# Nanobody variants against a bacterial DUF4258 domain-containing protein

Target, a bacterial DUF4258 domain-containing protein: MQIVWTKHAQERQQQWEERLRITREEVEAALTNPQQIIVEDDVLVAQIKRGNGLLRVPFVEIGKTRRILTLYWTNQVKRYWQENTDES

Starting nanobody, numbered sequentially along the chain: EVQLLESGGGLVQPGGSLRLSCAASGFTFRNDIMSWVRQAPGKGPEWVSGIFPSPDNIYYARSVKGRFTISRDNSKNTLYLQMNSLRAEDTAVYYCARALALRTNGEPSFRALYRGQGTLVTVSS

In silico complex, binder last:
């Protein structure tokens, strides 16, 4: 699997690294070993628990490549996190 | 309006083969995670196989691994299931589904969000 960064995603990562120390390596790890992948607004979103929130990484998958569109951290775990049950 | 239209089911003898198709519309198929789910008479649904937007990113239930092949053609908005070496226990209604992937210990599990009306596969002599 190859990971490609958009210019926008690179700029967002630098902002989040300054704010919460979210590194490029951490974002790439979220794509190679995500806890959940959901479909939102016609893109895939990789998400992992991080601190009291989620690191969310919207991306597209084309062949063997995952292209990172953006990333952000959010404390809205209940809004995005999918419980691993038959009821959902 | 999302639509998933399964076809290709029928009656087949044990050891035989069938190829199921699922025509998708009303969403961006090439960006979606897709799966097959089956439901045998009087039983609950059973996940069969899942596939990511990348056609090489594929997973199978242990009961079908080595016998079934999932595939997709993103240019035709179509999902397929090639079923070989069919057994009586494969008798079920087969559903095409849009899914999400959950990862609890490495391998993803697939949860169906929306499924079609299904196509019946009967494996009997």
């Amino acid at each position: 699997m190859q990971i490609v960064w958009t210019k926008h995603a690179q700029e967002r990562q630098q902002q989040w690294e300054e704010r919460l120390r979210i590194t490029r390596e951490e974002v790439e790890a979220a794509l190679t070993n995500p806890q959940q992948i959901i479909v939102e607004d016609d893109v895939l979103v990789a998400q992992i628990k991080r601190g009291n929130g989620l690191l969310r990484v919207p991306f597209v998958e084309i062949g063997k490549t995952r292209r990172i569109l953006t990333l952000y951290w959010t404390n809205q775990v209940k809004r995005y996190w999918q419980e691993n049950t038959d009821e959902s | 309006e999302v639509q998933l239209l399964e076809s290709g089911g029928g009656l087949v003898q044990p050891g035989g083969s069938l190829r199921l198709s699922c025509a998708a519309s009303g969403f961006t198929f090439r960006n979606d995670i897709m799966s097959w789910v089956r439901q045998a008479p009087g039983k609950g649904p059973e996940w069969v196989s899942g596939i990511f937007p990348s056609p090489d990113n594929i997973y199978y239930a242990r009961s079908v691994k080595g016998r079934f092949t999932i595939s997709r053609d993103n240019s035709k908005n179509t999902l397929y299931l090639q079923m070989n070496s069919l057994r009586a226990e494969d008798t079920a209604v087969y559903y095409c589904a849009r899914a999400l992937a959950l990862r609890t210990n490495g391998e993803p599990s697939f949860r169906a969000l929306y499924r079609g009306q299904g196509t019946l596969v009967t494996v009997s002599s």

All structures and effects on binding are computational predictions, not measurements.

## N31A

Predicted binding to the target was preserved under N31A. In CDR1, N31 had hydrogen-bonded to the backbone of target D42, whereas alanine simply rested against that residue. The bond appeared dispensable here, but with no gain, the starting design remained the incumbent.

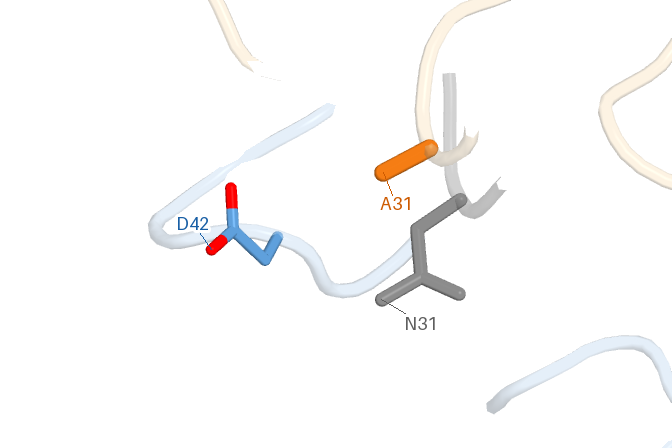
N31A beside target D42, with the old side chain in gray, the new one in orange and target residues in blue. These views use one predicted model apiece and draw its polar contacts as dashes; only those that persist from model to model count as bonds in the text.

## F52L

Once F52L was introduced, the modelled binder was neither tighter nor weaker. The CDR2 ring had lain against target I37, while leucine only grazed target E61 and R66. Some CDR1 contacts disappeared, perhaps offset by new ones, including a hydrogen bond from binder N57 to target E61. F52 was retained.

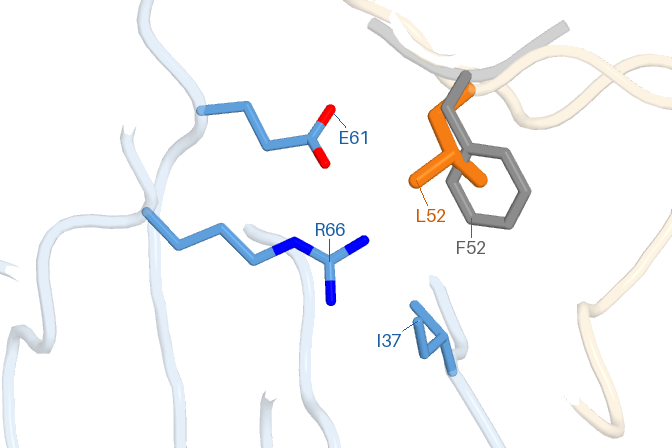
F52L with target I37, E61 and R66.

## R103K and S109L

R103K with S109L was predicted to leave the binder on par with the incumbent. In CDR3, lysine lost arginine's hydrogen bond to target N33 but kept the contact with target P34 and the backbone pairing with Q35. Binder position 109 went from brushing target N84 to having no stable partner. Neither mutation was kept.

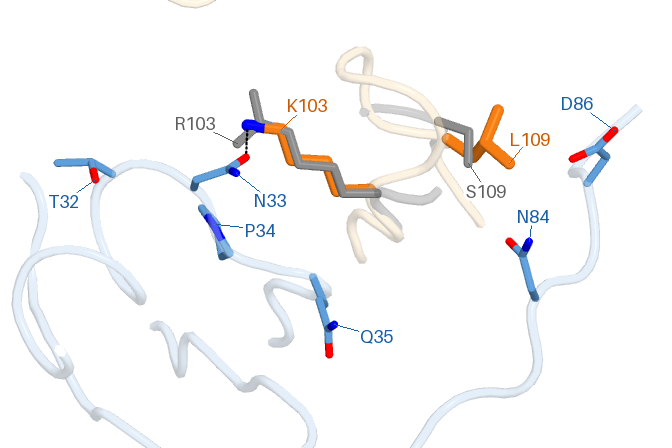
R103K and S109L with target N33, P34, Q35 and N84.

## L100I and R103I

Computed binding was greatly improved under L100I with R103I. Binder I100 met target I38 and Q82, as leucine had. Binder I103 gave up the bond to target N33, kept the backbone pairing, and extended its packing from target P34 and Q35 to Q36 and I37.

Isoleucine is nonpolar and favors extended backbones, which plausibly suited this target strand, although neither mutation was tested alone. This variant became the incumbent.

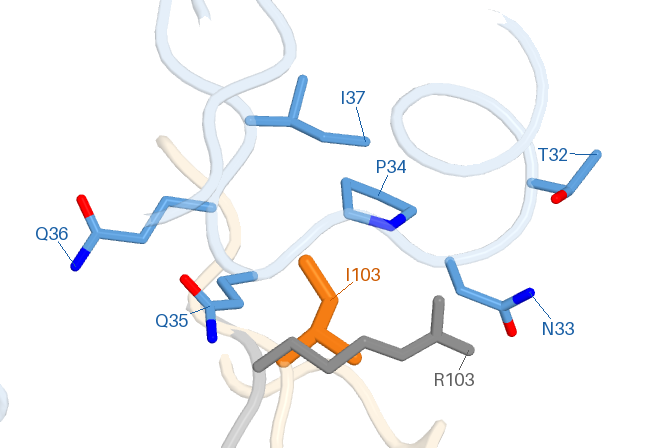
R103I along target residues T32 to I37.

## F52N and I100M

With F52N and I100M introduced, the binder was predicted to be far weaker, and both were dropped. The complex could not be modelled reliably, so the new contacts were unknown. Polar asparagine may have replaced the ring poorly at target I37, or flexible methionine may have fitted less well against target I38 and Q82.

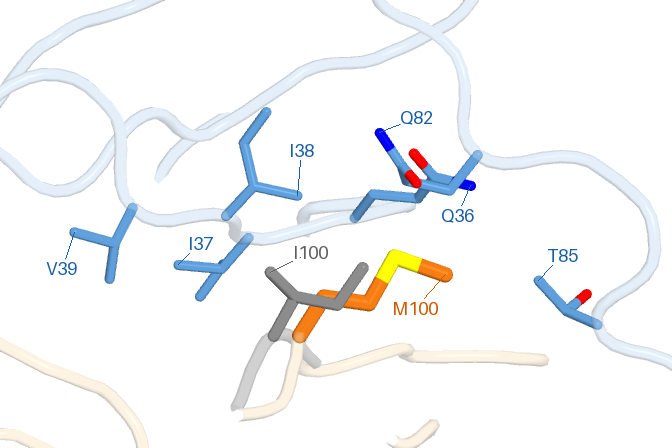
I100M with target I38, Q82 and their neighbors.

## F52Y and S109N

In predicted binding, F52Y with S109N made the binder superior to the incumbent. Tyrosine kept an aromatic ring against target I37, while binder position 109, previously just within reach of target S88, made no lasting contact. These contacts did not explain the gain. Both mutations were carried forward.

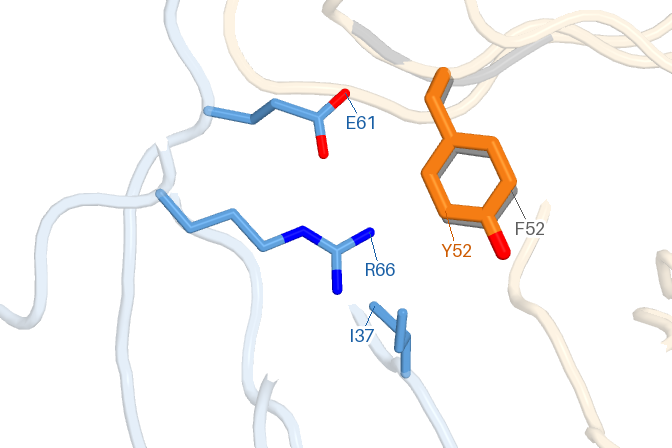
F52Y with target I37, E61 and R66.

## N31A and A101L

Modelled binding was severely impaired under N31A with A101L. Alanine again traded the hydrogen bond to target D42 for packing. Binder L101 kept its backbone bond to target I37, but binder I33 lost contact with that residue, and binder P53 with target E61. Since N31A had been tolerated earlier, bulk at 101 was the likelier cause. The incumbent stood.

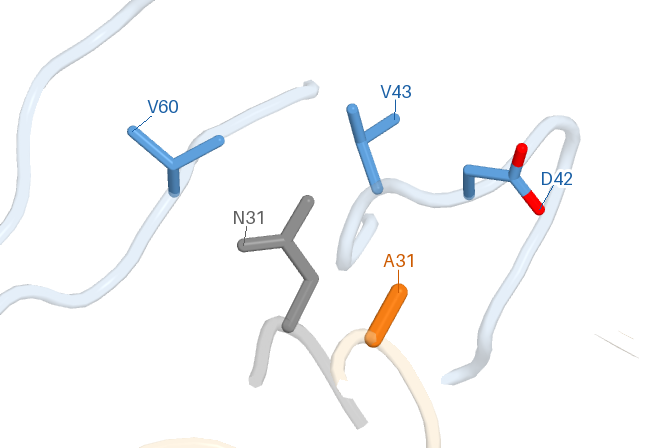
N31A with target D42, V43 and V60.

## D32L

Once D32L was introduced, the nanobody became a tighter binder in the prediction. The CDR1 aspartate had only skimmed target V39 and L44, whereas leucine settled against target V39, D42 and V43. Binder T28 also gained a hydrogen bond to target D42.

A nonpolar side chain probably suited the valines better, and it removed a negative charge near an acidic target residue. L32 joined the incumbent.

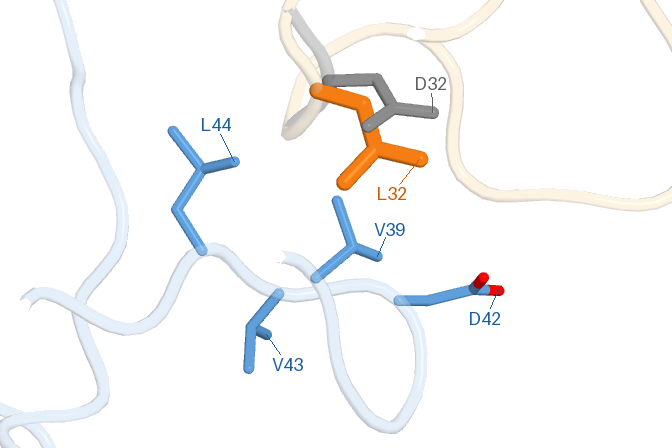
D32L with target V39, D42, V43 and L44.

## N31G and A101L

N31G with A101L made the binder far inferior to the incumbent in expected binding, and neither was kept. No dependable binding geometry emerged. Glycine removed the side chain that had bonded to target D42 and may have loosened CDR1, but the recurrence of A101L suggested crowding near target I37.

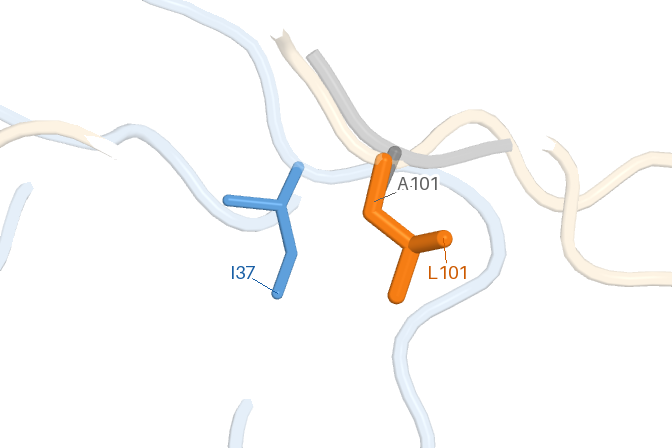
A101L beside target I37, with the variant laid onto the incumbent's pose.

## P53I and L102V

Predicted binding was sharply impaired under P53I with L102V. Binder P53 had sat against target L44 and E61, while isoleucine scarcely reached L44. The shorter valine at 102 held target Q36 and Q82 but lost N84. The nanobody shifted, and its T28 and N31 lost their hydrogen bonds to target D42. Either mutation could have caused the shift, and both were discarded.

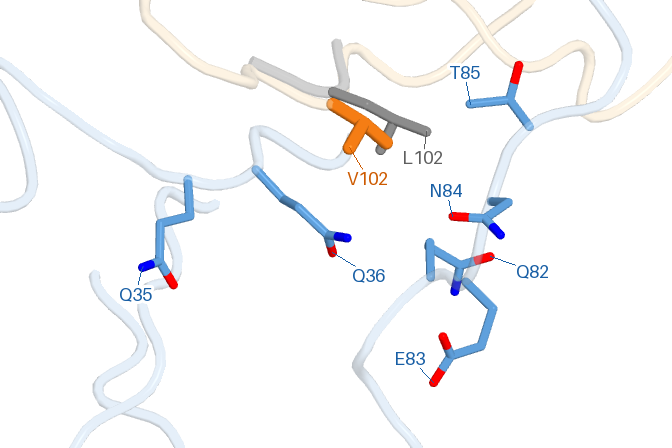
L102V with target Q36, Q82 and N84.

## A101L

With A101L alone, the binder became far weaker in the model and could not be placed with confidence. This mutation was therefore enough to account for the losses in both earlier pairs containing it. Binder A101 paired its backbone with target I37, an approach probably too close to accommodate leucine well. Alanine stayed.

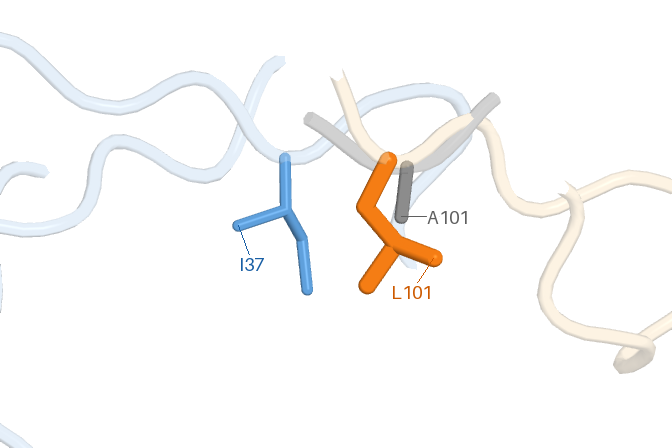
A101L beside target I37.

## L32M

L32M left predicted binding level with the incumbent's. Methionine covered the same target residues, V39, D42 and V43, though binder T28 lost its packing against D42. The patch seemed to accept either medium-sized nonpolar side chain, and leucine was retained.

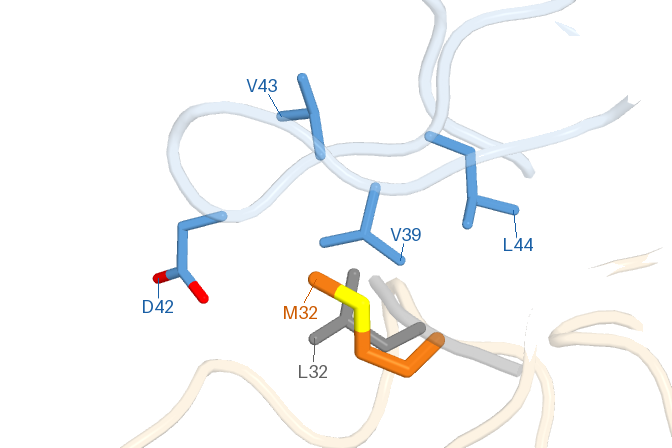
L32M with target V39, D42, V43 and L44.

## Y52S and I103N

Computed binding was greatly impaired under Y52S with I103N, and the variant, which had no reliable placement, was set aside. Both original side chains had touched target I37, with binder I103 also lining target P34 to Q36. Small or polar replacements presumably stripped away this nonpolar cover, though their effects could not be separated.

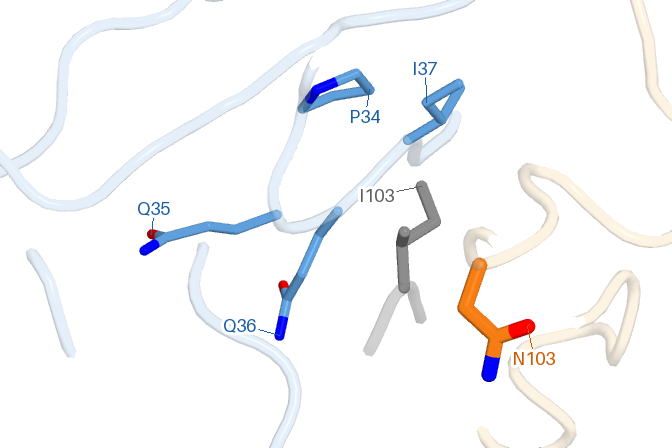
I103N along target P34 to I37, with the variant superimposed on the incumbent's pose.

## R30G and Y52A

Once R30G and Y52A were introduced, the binder was expected to be much weaker, and its position was uncertain. Binder R30 had made only glancing contact with target E61, so losing the Y52 ring from target I37 seemed the likelier cause. Added loop flexibility from glycine could not be excluded. Neither mutation was adopted.

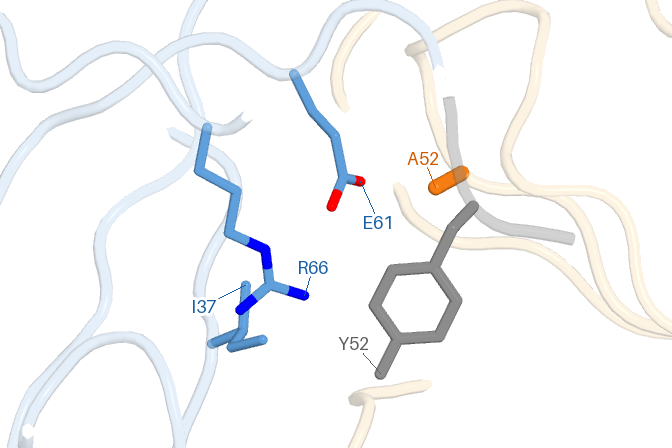
Y52A with target I37, E61 and R66.

## S54L

S54L was predicted to make the binder far inferior to the incumbent, with no trustworthy model of the complex. The CDR2 serine had nestled against target E61 and G63, bonding to E61 through its backbone and to the G63 backbone through its hydroxyl. Leucine lacked that hydroxyl and was probably too large for the site. Serine was kept.

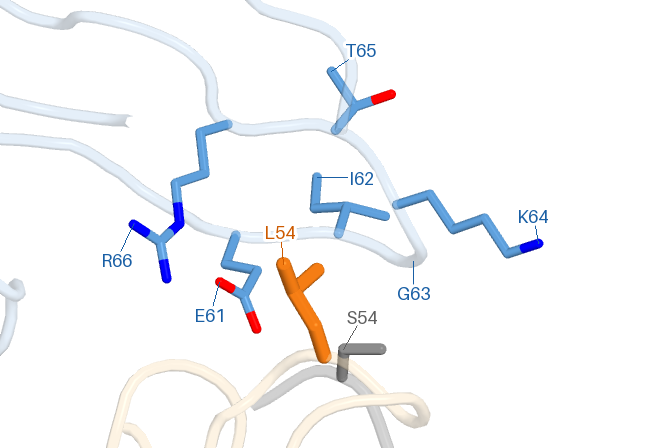
S54L near target E61 to R66, with the variant laid onto the incumbent's pose.

## L32F and L102Y

Modelled binding was severely impaired under L32F with L102Y, and the new contacts could not be assigned. Binder L32 had fitted against target V39, D42 and V43, and binder L102 against target Q36, Q82 and N84. A rigid aromatic ring may have overfilled either site, and both leucines stayed.

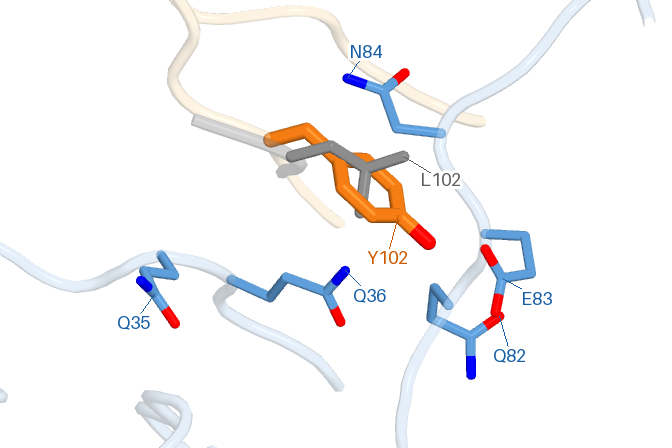
L102Y near target Q36, Q82 and N84, with the variant superimposed on the incumbent's pose.

## I103L

With I103L introduced, predicted binding was neither tighter nor weaker. Leucine kept the backbone bond to target Q35 and the packing along P34 to Q36, but no longer reached I37. Neither that contact nor isoleucine's branching near the backbone therefore seemed essential. The incumbent was unchanged.

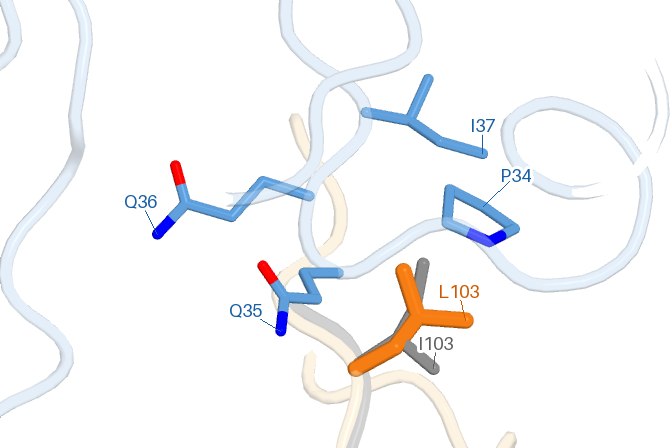
I103L along target P34 to I37.

## The final design and what the target favored

The best design carried D32L, F52Y, L100I, R103I and S109N. Its interface was modelled with confidence, and its predicted binding was far better than the starting nanobody's.

Final sequence: EVQLLESGGGLVQPGGSLRLSCAASGFTFRNLIMSWVRQAPGKGPEWVSGIYPSPDNIYYARSVKGRFTISRDNSKNTLYLQMNSLRAEDTAVYYCARAIALITNGEPNFRALYRGQGTLVTVSS

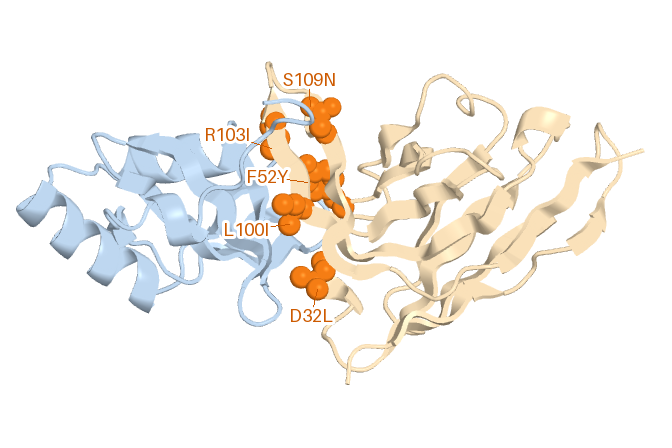
The final complex, with the target in pale blue, the binder in pale orange and side chains that differ from the start as orange spheres.

The predictions favored a CDR3 whose backbone paired with target I37 and Q35 through binder positions 101 and 103. They preferred a small alanine at 101 among larger aliphatic residues: isoleucine at 100, leucine at 102, and isoleucine or leucine at 103. Position 109 had no steady role at the interface.

In CDR1, they favored leucine or methionine over aspartate at 32, facing target V39 and V43, while position 31 tolerated alanine. Binder T28 and I33, like R111 in CDR3, made contacts but were never varied. In CDR2, the preferred set was tyrosine at 52, where leucine had earlier matched phenylalanine, proline at 53 and a hydrogen-bonding serine at 54.

The predictions argued most clearly against leucine at 54 or 101, each costly on its own. On the weaker evidence of paired mutations, they also disfavored small or polar replacements at 52, asparagine at 103, methionine at 100, isoleucine at 53, valine at 102, and aromatic rings at 32 or 102.